User: The target is a GYD domain-containing protein from Amycolatopsis: MPTYRVLVRGKFDRPTEAVRAKLLANAGAADLVFSETGALAYSRHLGGFSYRVVVEVEAGEDATQRAHDQAELMAMELLEREGYPYRDLTVSSTCMDDVKVNRR

The starting nanobody, numbered sequentially along its chain: DVQLVESGGGLVQPGGSLRLSCAASGDISSIALMGWYRQAPGKQRELVATIFRSGSTFYADSVKGRFTISRDNAKNTVYLQMNSLRPEDTAVYYCNARRRTRSGRPPSYWGQGTLVTVSS

Modelled complex:
Amino acid sequence: MPTYRVLVRGKFDRPTEAVRAKLLANAGAADLVFSETGALAYSRHLGGFSYRVVVEVEAGEDATQRAHDQAELMAMELLEREGYPYRDLTVSSTCMDDVKVNRR
Amino acid sequence: DVQLVESGGGLVQPGGSLRLSCAASGDISSIALMGWYRQAPGKQRELVATIFRSGSTFYADSVKGRFTISRDNAKNTVYLQMNSLRPEDTAVYYCNARRRTRSGRPPSYWGQGTLVTVSS
Repeated sequence: MPTYRVLVRGKFDRPTEAVRAKLLANAGAADLVFSETGALAYSRHLGGFSYRVVVEVEAGEDATQRAHDQAELMAMELLEREGYPYRDLTVSSTCMDDVKVNRR
Repeated sequence: DVQLVESGGGLVQPGGSLRLSCAASGDISSIALMGWYRQAPGKQRELVATIFRSGSTFYADSVKGRFTISRDNAKNTVYLQMNSLRPEDTAVYYCNARRRTRSGRPPSYWGQGTLVTVSS
């Protein structure tokens, strides 16, 4: 099953003072790590964010679109669960088959 | 501008099956995904299953292998086939649809919910 490192970028959409305080309290140091659970990263200016996740999908001609779909869903779920208003999502990825291959 | 109507909920014994339906109408041309969420009393709403425009699917670990999401494009209807039901599947099940947009907030739409009760 191909593995993708997927980057979902977006902008915070006019967060309230309470939401801004929550975001600043939760700002992390390890912002650029891809993981199976996903990680949200943003500057303290709170203009925008990036979400990095590793997903495995079934091989096929639509594998990249499937990876993007899943990662975007995971990002939206995190943002909505935390109450973080967002807009302007974009998705990009790298397929790790060229770097790491699991033949089993 | 998108209406979602769920049906198919009810009372069923453990081990039983139900099929939920979600009919979509209105301005559905830019819907990128549809799915099912559930909420038990006193708990947060959780994602159950999603089907994307591409046809790919996603399932929560707690339902994988027991639930199947599918779509009938001619009827603009999404189904959740629920097999091997357990008491912990008891919840109100909500249909959800989401648009993809390049700018602005991506719109999200919810149905009214349908109650599924799994009990002896």

Model: All structures and binding effects here are computed by a model, not measured.

User: The first trial is F52Y, in the binder's CDR2. What happens?

Model: F52 rests against D69 and L73 on a target helix. The change is predicted to destabilize the complex. No reliable pose emerges, but the added hydroxyl may fit poorly there.

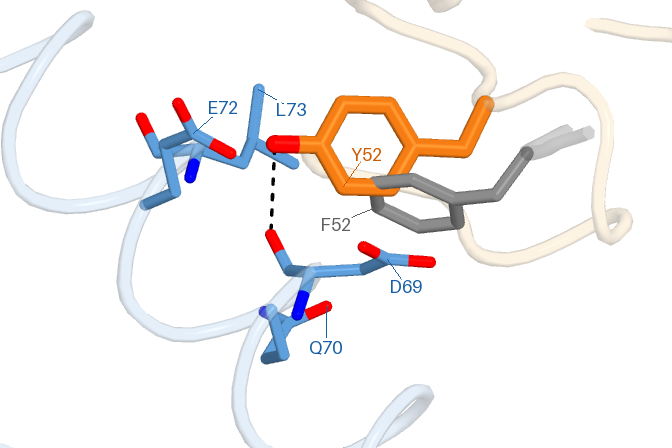
F52Y beside target D69 and L73, with the old side chain gray, the new one orange and target residues blue. These views use one predicted model apiece and draw its polar contacts as dashes; the text follows the consensus of the predictions, so the two can differ.

User: What about R98L, in CDR3?

Model: R98 lies against the target's M76 and forms salt bridges with its E77 and E80. The variant is a far poorer predicted binder, with an uncertain pose. Leucine is hydrophobic enough for methionine but cannot pair with glutamates, which probably explains the loss.

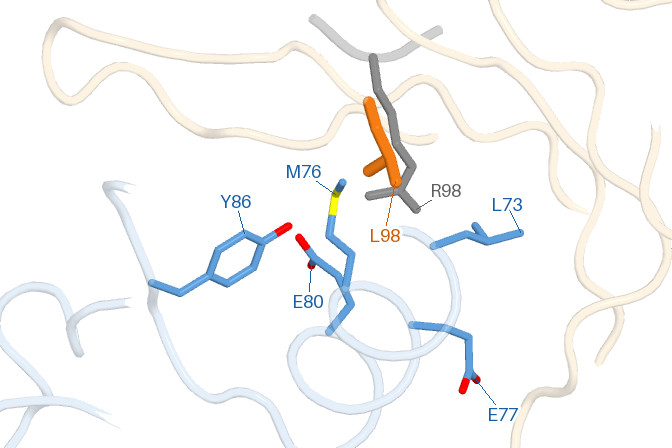
R98L with target M76, E77 and E80.

User: And T50E, in CDR2?

Model: T50 contacts the target's L73. Glutamate is predicted to destabilize the complex severely. The model cannot place this variant with confidence; a charge beside leucine, on an already acidic helix, is likely costly.

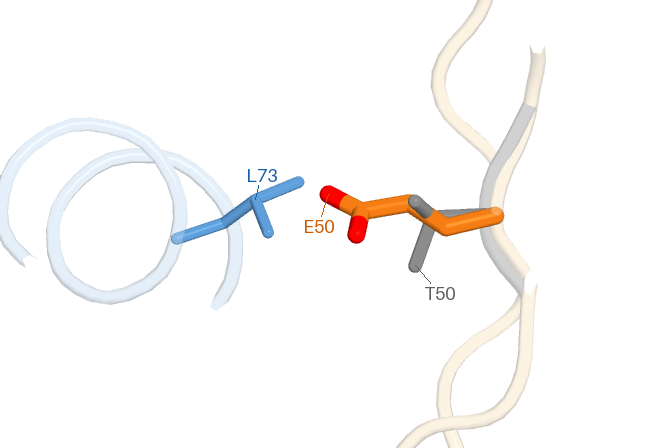
T50E near target L73, with the variant overlaid on the earlier pose.

User: How does R98T fare?

Model: It replaces the arginine that reaches target M76, E77 and E80, and gives a much poorer predicted binder. The pose is unreliable. Threonine is polar, but presumably too short and lacking the charge to serve those glutamates.

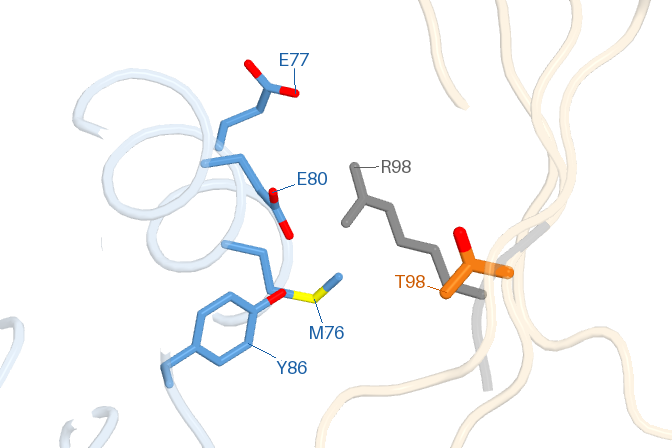
R98T with target M76, E77 and E80.

User: What does S56I do in CDR2?

Model: S56 sits against the target's R66. The change is predicted to destabilize the complex greatly, and no dependable pose results. A branched, hydrophobic side chain may be awkward on this charged patch.

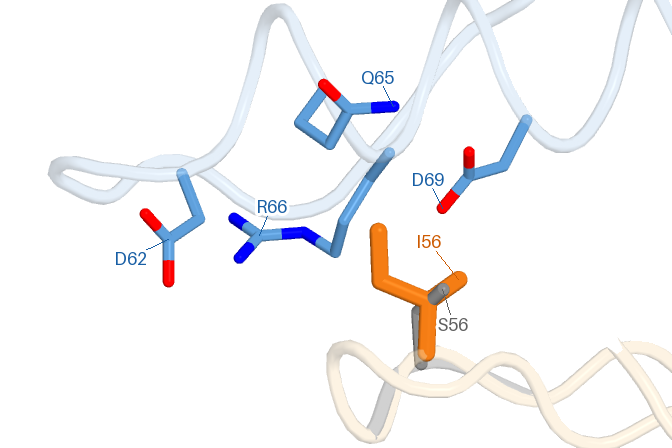
S56I near target R66 and D69, with the variant overlaid on the earlier pose.

User: And R98H?

Model: Again the starting point is arginine's contact with target M76, E77 and E80. Histidine makes a poorer predicted binder. It still touches M76, but the salt bridges vanish, and the binder's framework Y37 stops packing against target E77. A shorter, mostly neutral side chain apparently does only part of arginine's job.

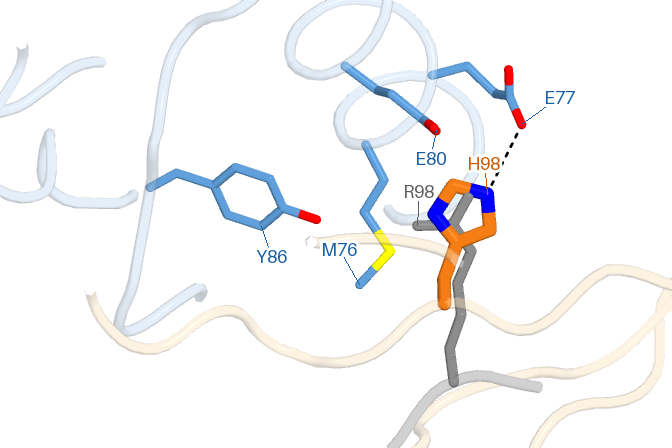
R98H with target M76, E77 and E80.

User: What about F52V?

Model: This removes the ring lying on target D69 and L73. It is predicted to destabilize the complex sharply. With no trustworthy pose, the reason is a guess: valine may be too small to cover that surface.

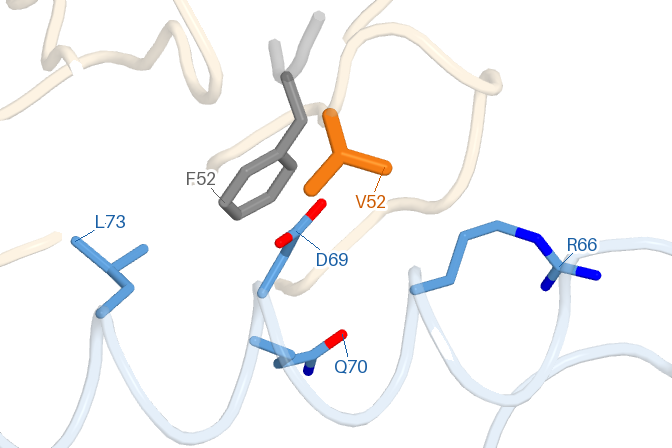
F52V with target D69 and L73.

User: What if A32I in CDR1 comes together with G104S in CDR3?

Model: A32 has no consistent target contact, while G104 makes a backbone hydrogen bond to D88 in a target loop. The pair is predicted to stabilize the complex, and this design becomes the incumbent.

I32 reaches target M76, and S104 makes a backbone hydrogen bond to target D13 instead. Binder T101 now bonds backbone to backbone with target D88. Target L73 gains contact with binder R98 and loses binder L47. Added hydrophobic packing and a resettled CDR3 could both help, but neither change can be credited alone.

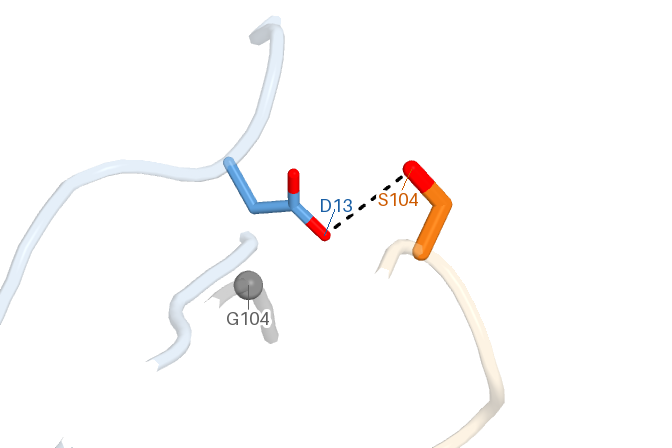
G104S near target D13, with the old binder overlaid on the new pose.

User: On that incumbent, what does S103N do?

Model: S103, in CDR3, only grazes target D13 and R87. Predicted binding is essentially unchanged, so the incumbent stays. Asparagine just brushes D13, suggesting that this position contributes little.

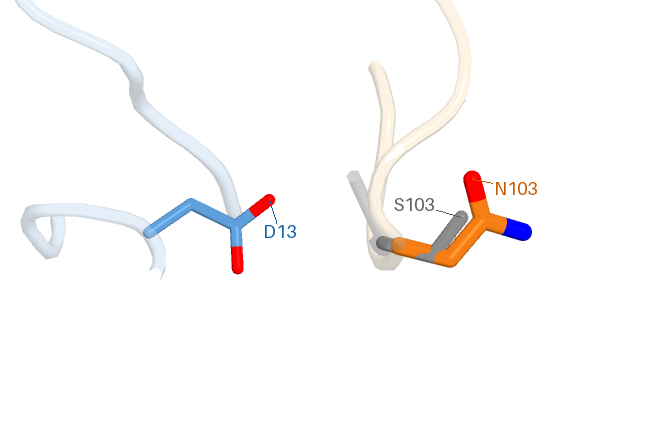
S103N near target D13.

User: And S104A?

Model: S104 has the backbone hydrogen bond to target D13. The variant is neither a better nor a poorer predicted binder, and serine stays. Alanine only skims target D13 and R14, so both the hydroxyl and that bond seem dispensable.

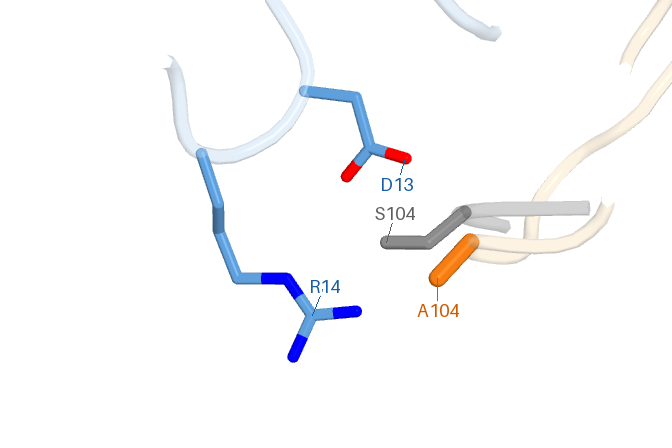
S104A near target D13 and R14.

User: How about R102K with S104P?

Model: In CDR3, R102 lightly touches target R87 and D88, and S104 bonds to target D13. Together the changes are predicted to destabilize the complex. K102 grazes D88, P104 grazes target D13 and R14, and binder T101 loses its backbone bond to D88. Proline may constrain the loop unfavorably, though the lysine could also be responsible.

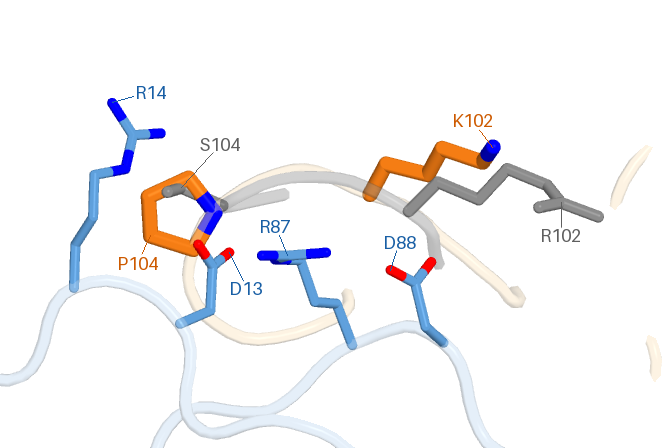
R102K and S104P with target D13, R14, R87 and D88.

User: And F52W with S103D?

Model: F52 covers target D69 and L73, while S103 has only glancing contact with target D13 and R87. The result is a poorer predicted binder.

W52 keeps D69 but loses L73, and D103 brushes D13. The binder also loses its hydrogen bonds from S54 to target D69 and from S108 to target E80, along with S56's packing on target R66. The larger ring may displace CDR2, or the new negative charge may clash with nearby acids; this trial cannot separate them.

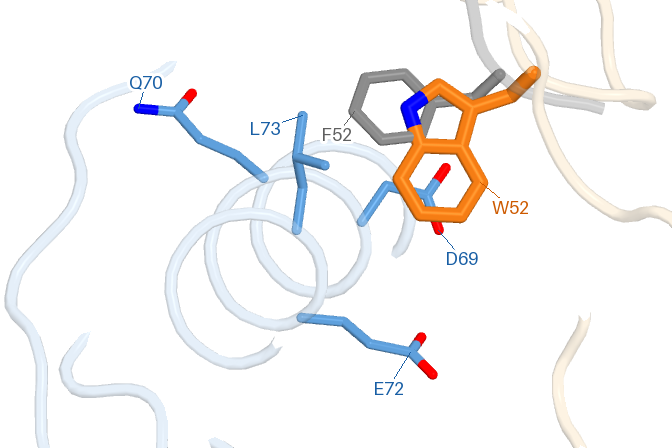
F52W with target D69 and L73.

User: What does T50E do on the current incumbent?

Model: T50 still lies against target L73. As before, the change is predicted to destabilize the complex severely and leaves no credible pose. The same result in both backgrounds suggests that the site itself is unsuited to glutamate.

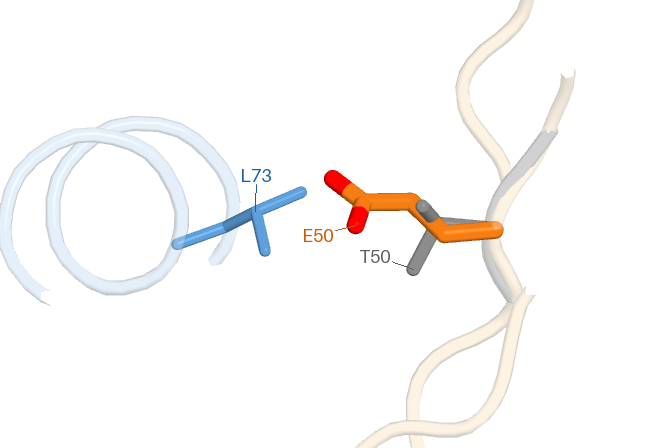
T50E beside target L73, with the variant superposed on the earlier pose.

User: What about S56N?

Model: In the incumbent, S56 packs against target R66 and hydrogen bonds to target D69. Asparagine gives a better predicted binder and is carried forward. It makes the same contacts, so they do not explain the gain. Its amide, which both donates and accepts hydrogen bonds, may simply fit this charged patch better.

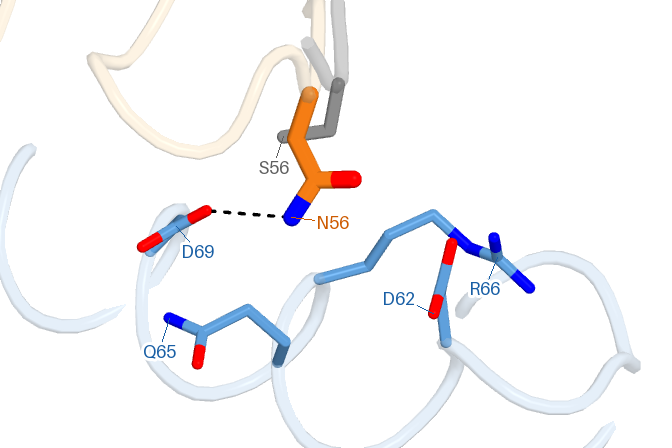
S56N with target R66 and D69.

User: And P107Y, in CDR3?

Model: P107 rests on Y86 in a target loop. Tyrosine is predicted to destabilize the complex greatly. It still contacts Y86, but binder T101 loses its packing on target R87 and its backbone bond to target D88. Proline's rigidity may help hold CDR3 in shape.

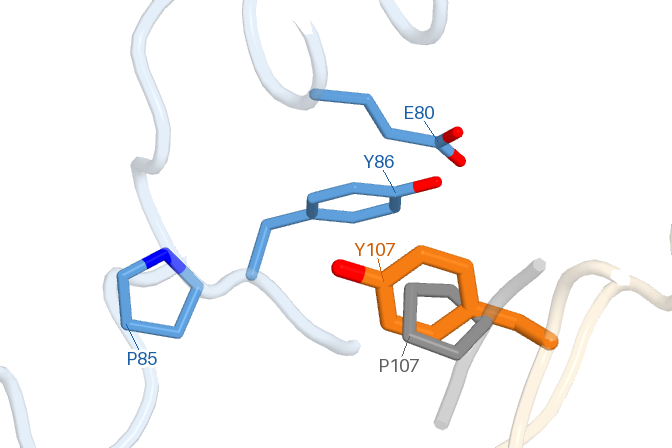
P107Y with target E80 and Y86.

User: How does N56T compare?

Model: N56 touches target R66 and hydrogen bonds to target D69. Threonine makes a poorer predicted binder. It keeps both interactions and also packs against D69, so lost contacts are not the explanation. Like isoleucine, it branches close to the backbone, a shape this site may disfavor.

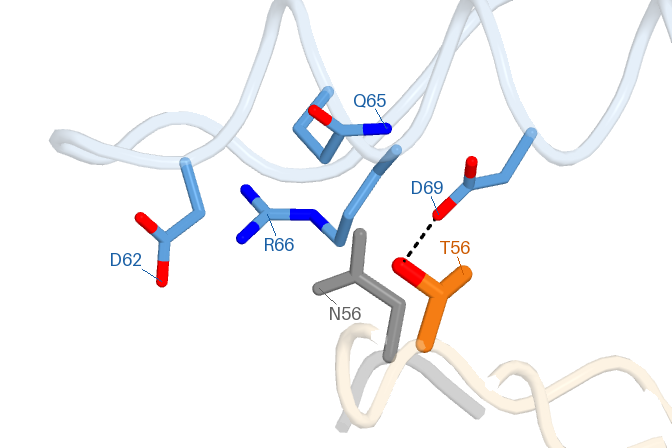
N56T with target R66 and D69.

User: What about P107L?

Model: This replaces the proline lying on target Y86, and the variant is a far poorer predicted binder. Leucine keeps that contact, while binder F58 gains packing on target L73 and binder R98 a salt bridge with target E77. The contacts do not account for the drop. Since tyrosine also fares badly, proline's backbone constraint or compact size probably matters.

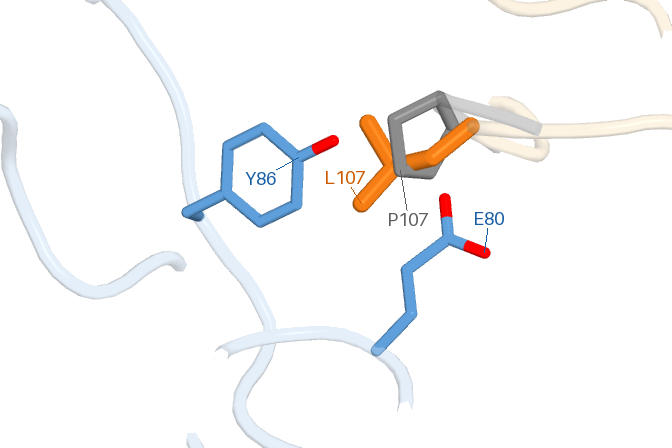
P107L with target E80 and Y86.

User: And F58I, in CDR2?

Model: In the incumbent, F58 makes only faint contact with target Q70. The change is predicted to stabilize the complex and is kept. I58 packs against Q70, perhaps because a smaller aliphatic side chain settles against the helix more easily than the ring.

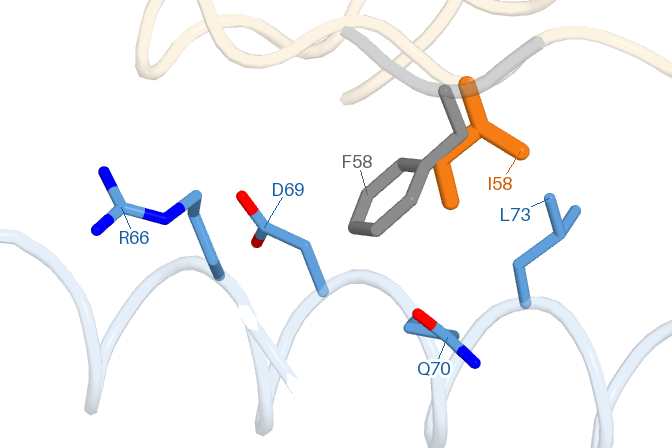
F58I with target Q70 and L73.

User: Which design is best overall?

Model: The one carrying A32I, S56N, F58I and G104S. It is a far better predicted binder than the start, and its interface is modelled with confidence: DVQLVESGGGLVQPGGSLRLSCAASGDISSIILMGWYRQAPGKQRELVATIFRSGNTIYADSVKGRFTISRDNAKNTVYLQMNSLRPEDTAVYYCNARRRTRSSRPPSYWGQGTLVTVSS

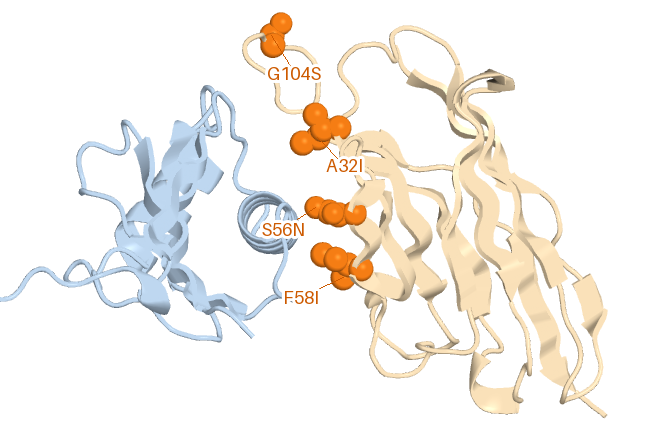
The final complex, with the target pale blue, the binder pale orange and the side chains that differ from the start as orange spheres.

User: What does this target want from a binder?

Model: The predictions favor a binder that follows the target's acidic helical face, from Q65 to E80, pairing with its charges and covering its hydrophobic L73 and M76.

In CDR2, they favor T50 and F52 over target L73, with phenylalanine preferred to tyrosine or valine. Polar S54 and N56 hydrogen bond to target D69, and aliphatic I58 fits against target Q70. Framework Y37 adds a hydrogen bond to target E77.

In CDR3, they favor the long, positive R98, which lies on target M76 and pairs with E80. Binder R100 pairs with target E72, and binder S108 bonds to E80, though neither is varied here. At the target's loop, binder T101 bonds to the D88 backbone and binder P107 rests on Y86. Binder positions 103 and 104 tolerate the mild changes tried singly. I32 arrives only alongside S104, and its M76 contact is not evident in the final model, so its own value is uncertain.

The predictions argue against replacing R98 or P107, against glutamate at binder position 50, and against isoleucine or threonine at 56. Tryptophan at 52 and proline at 104 are suspect too, although each is tested only with a second change.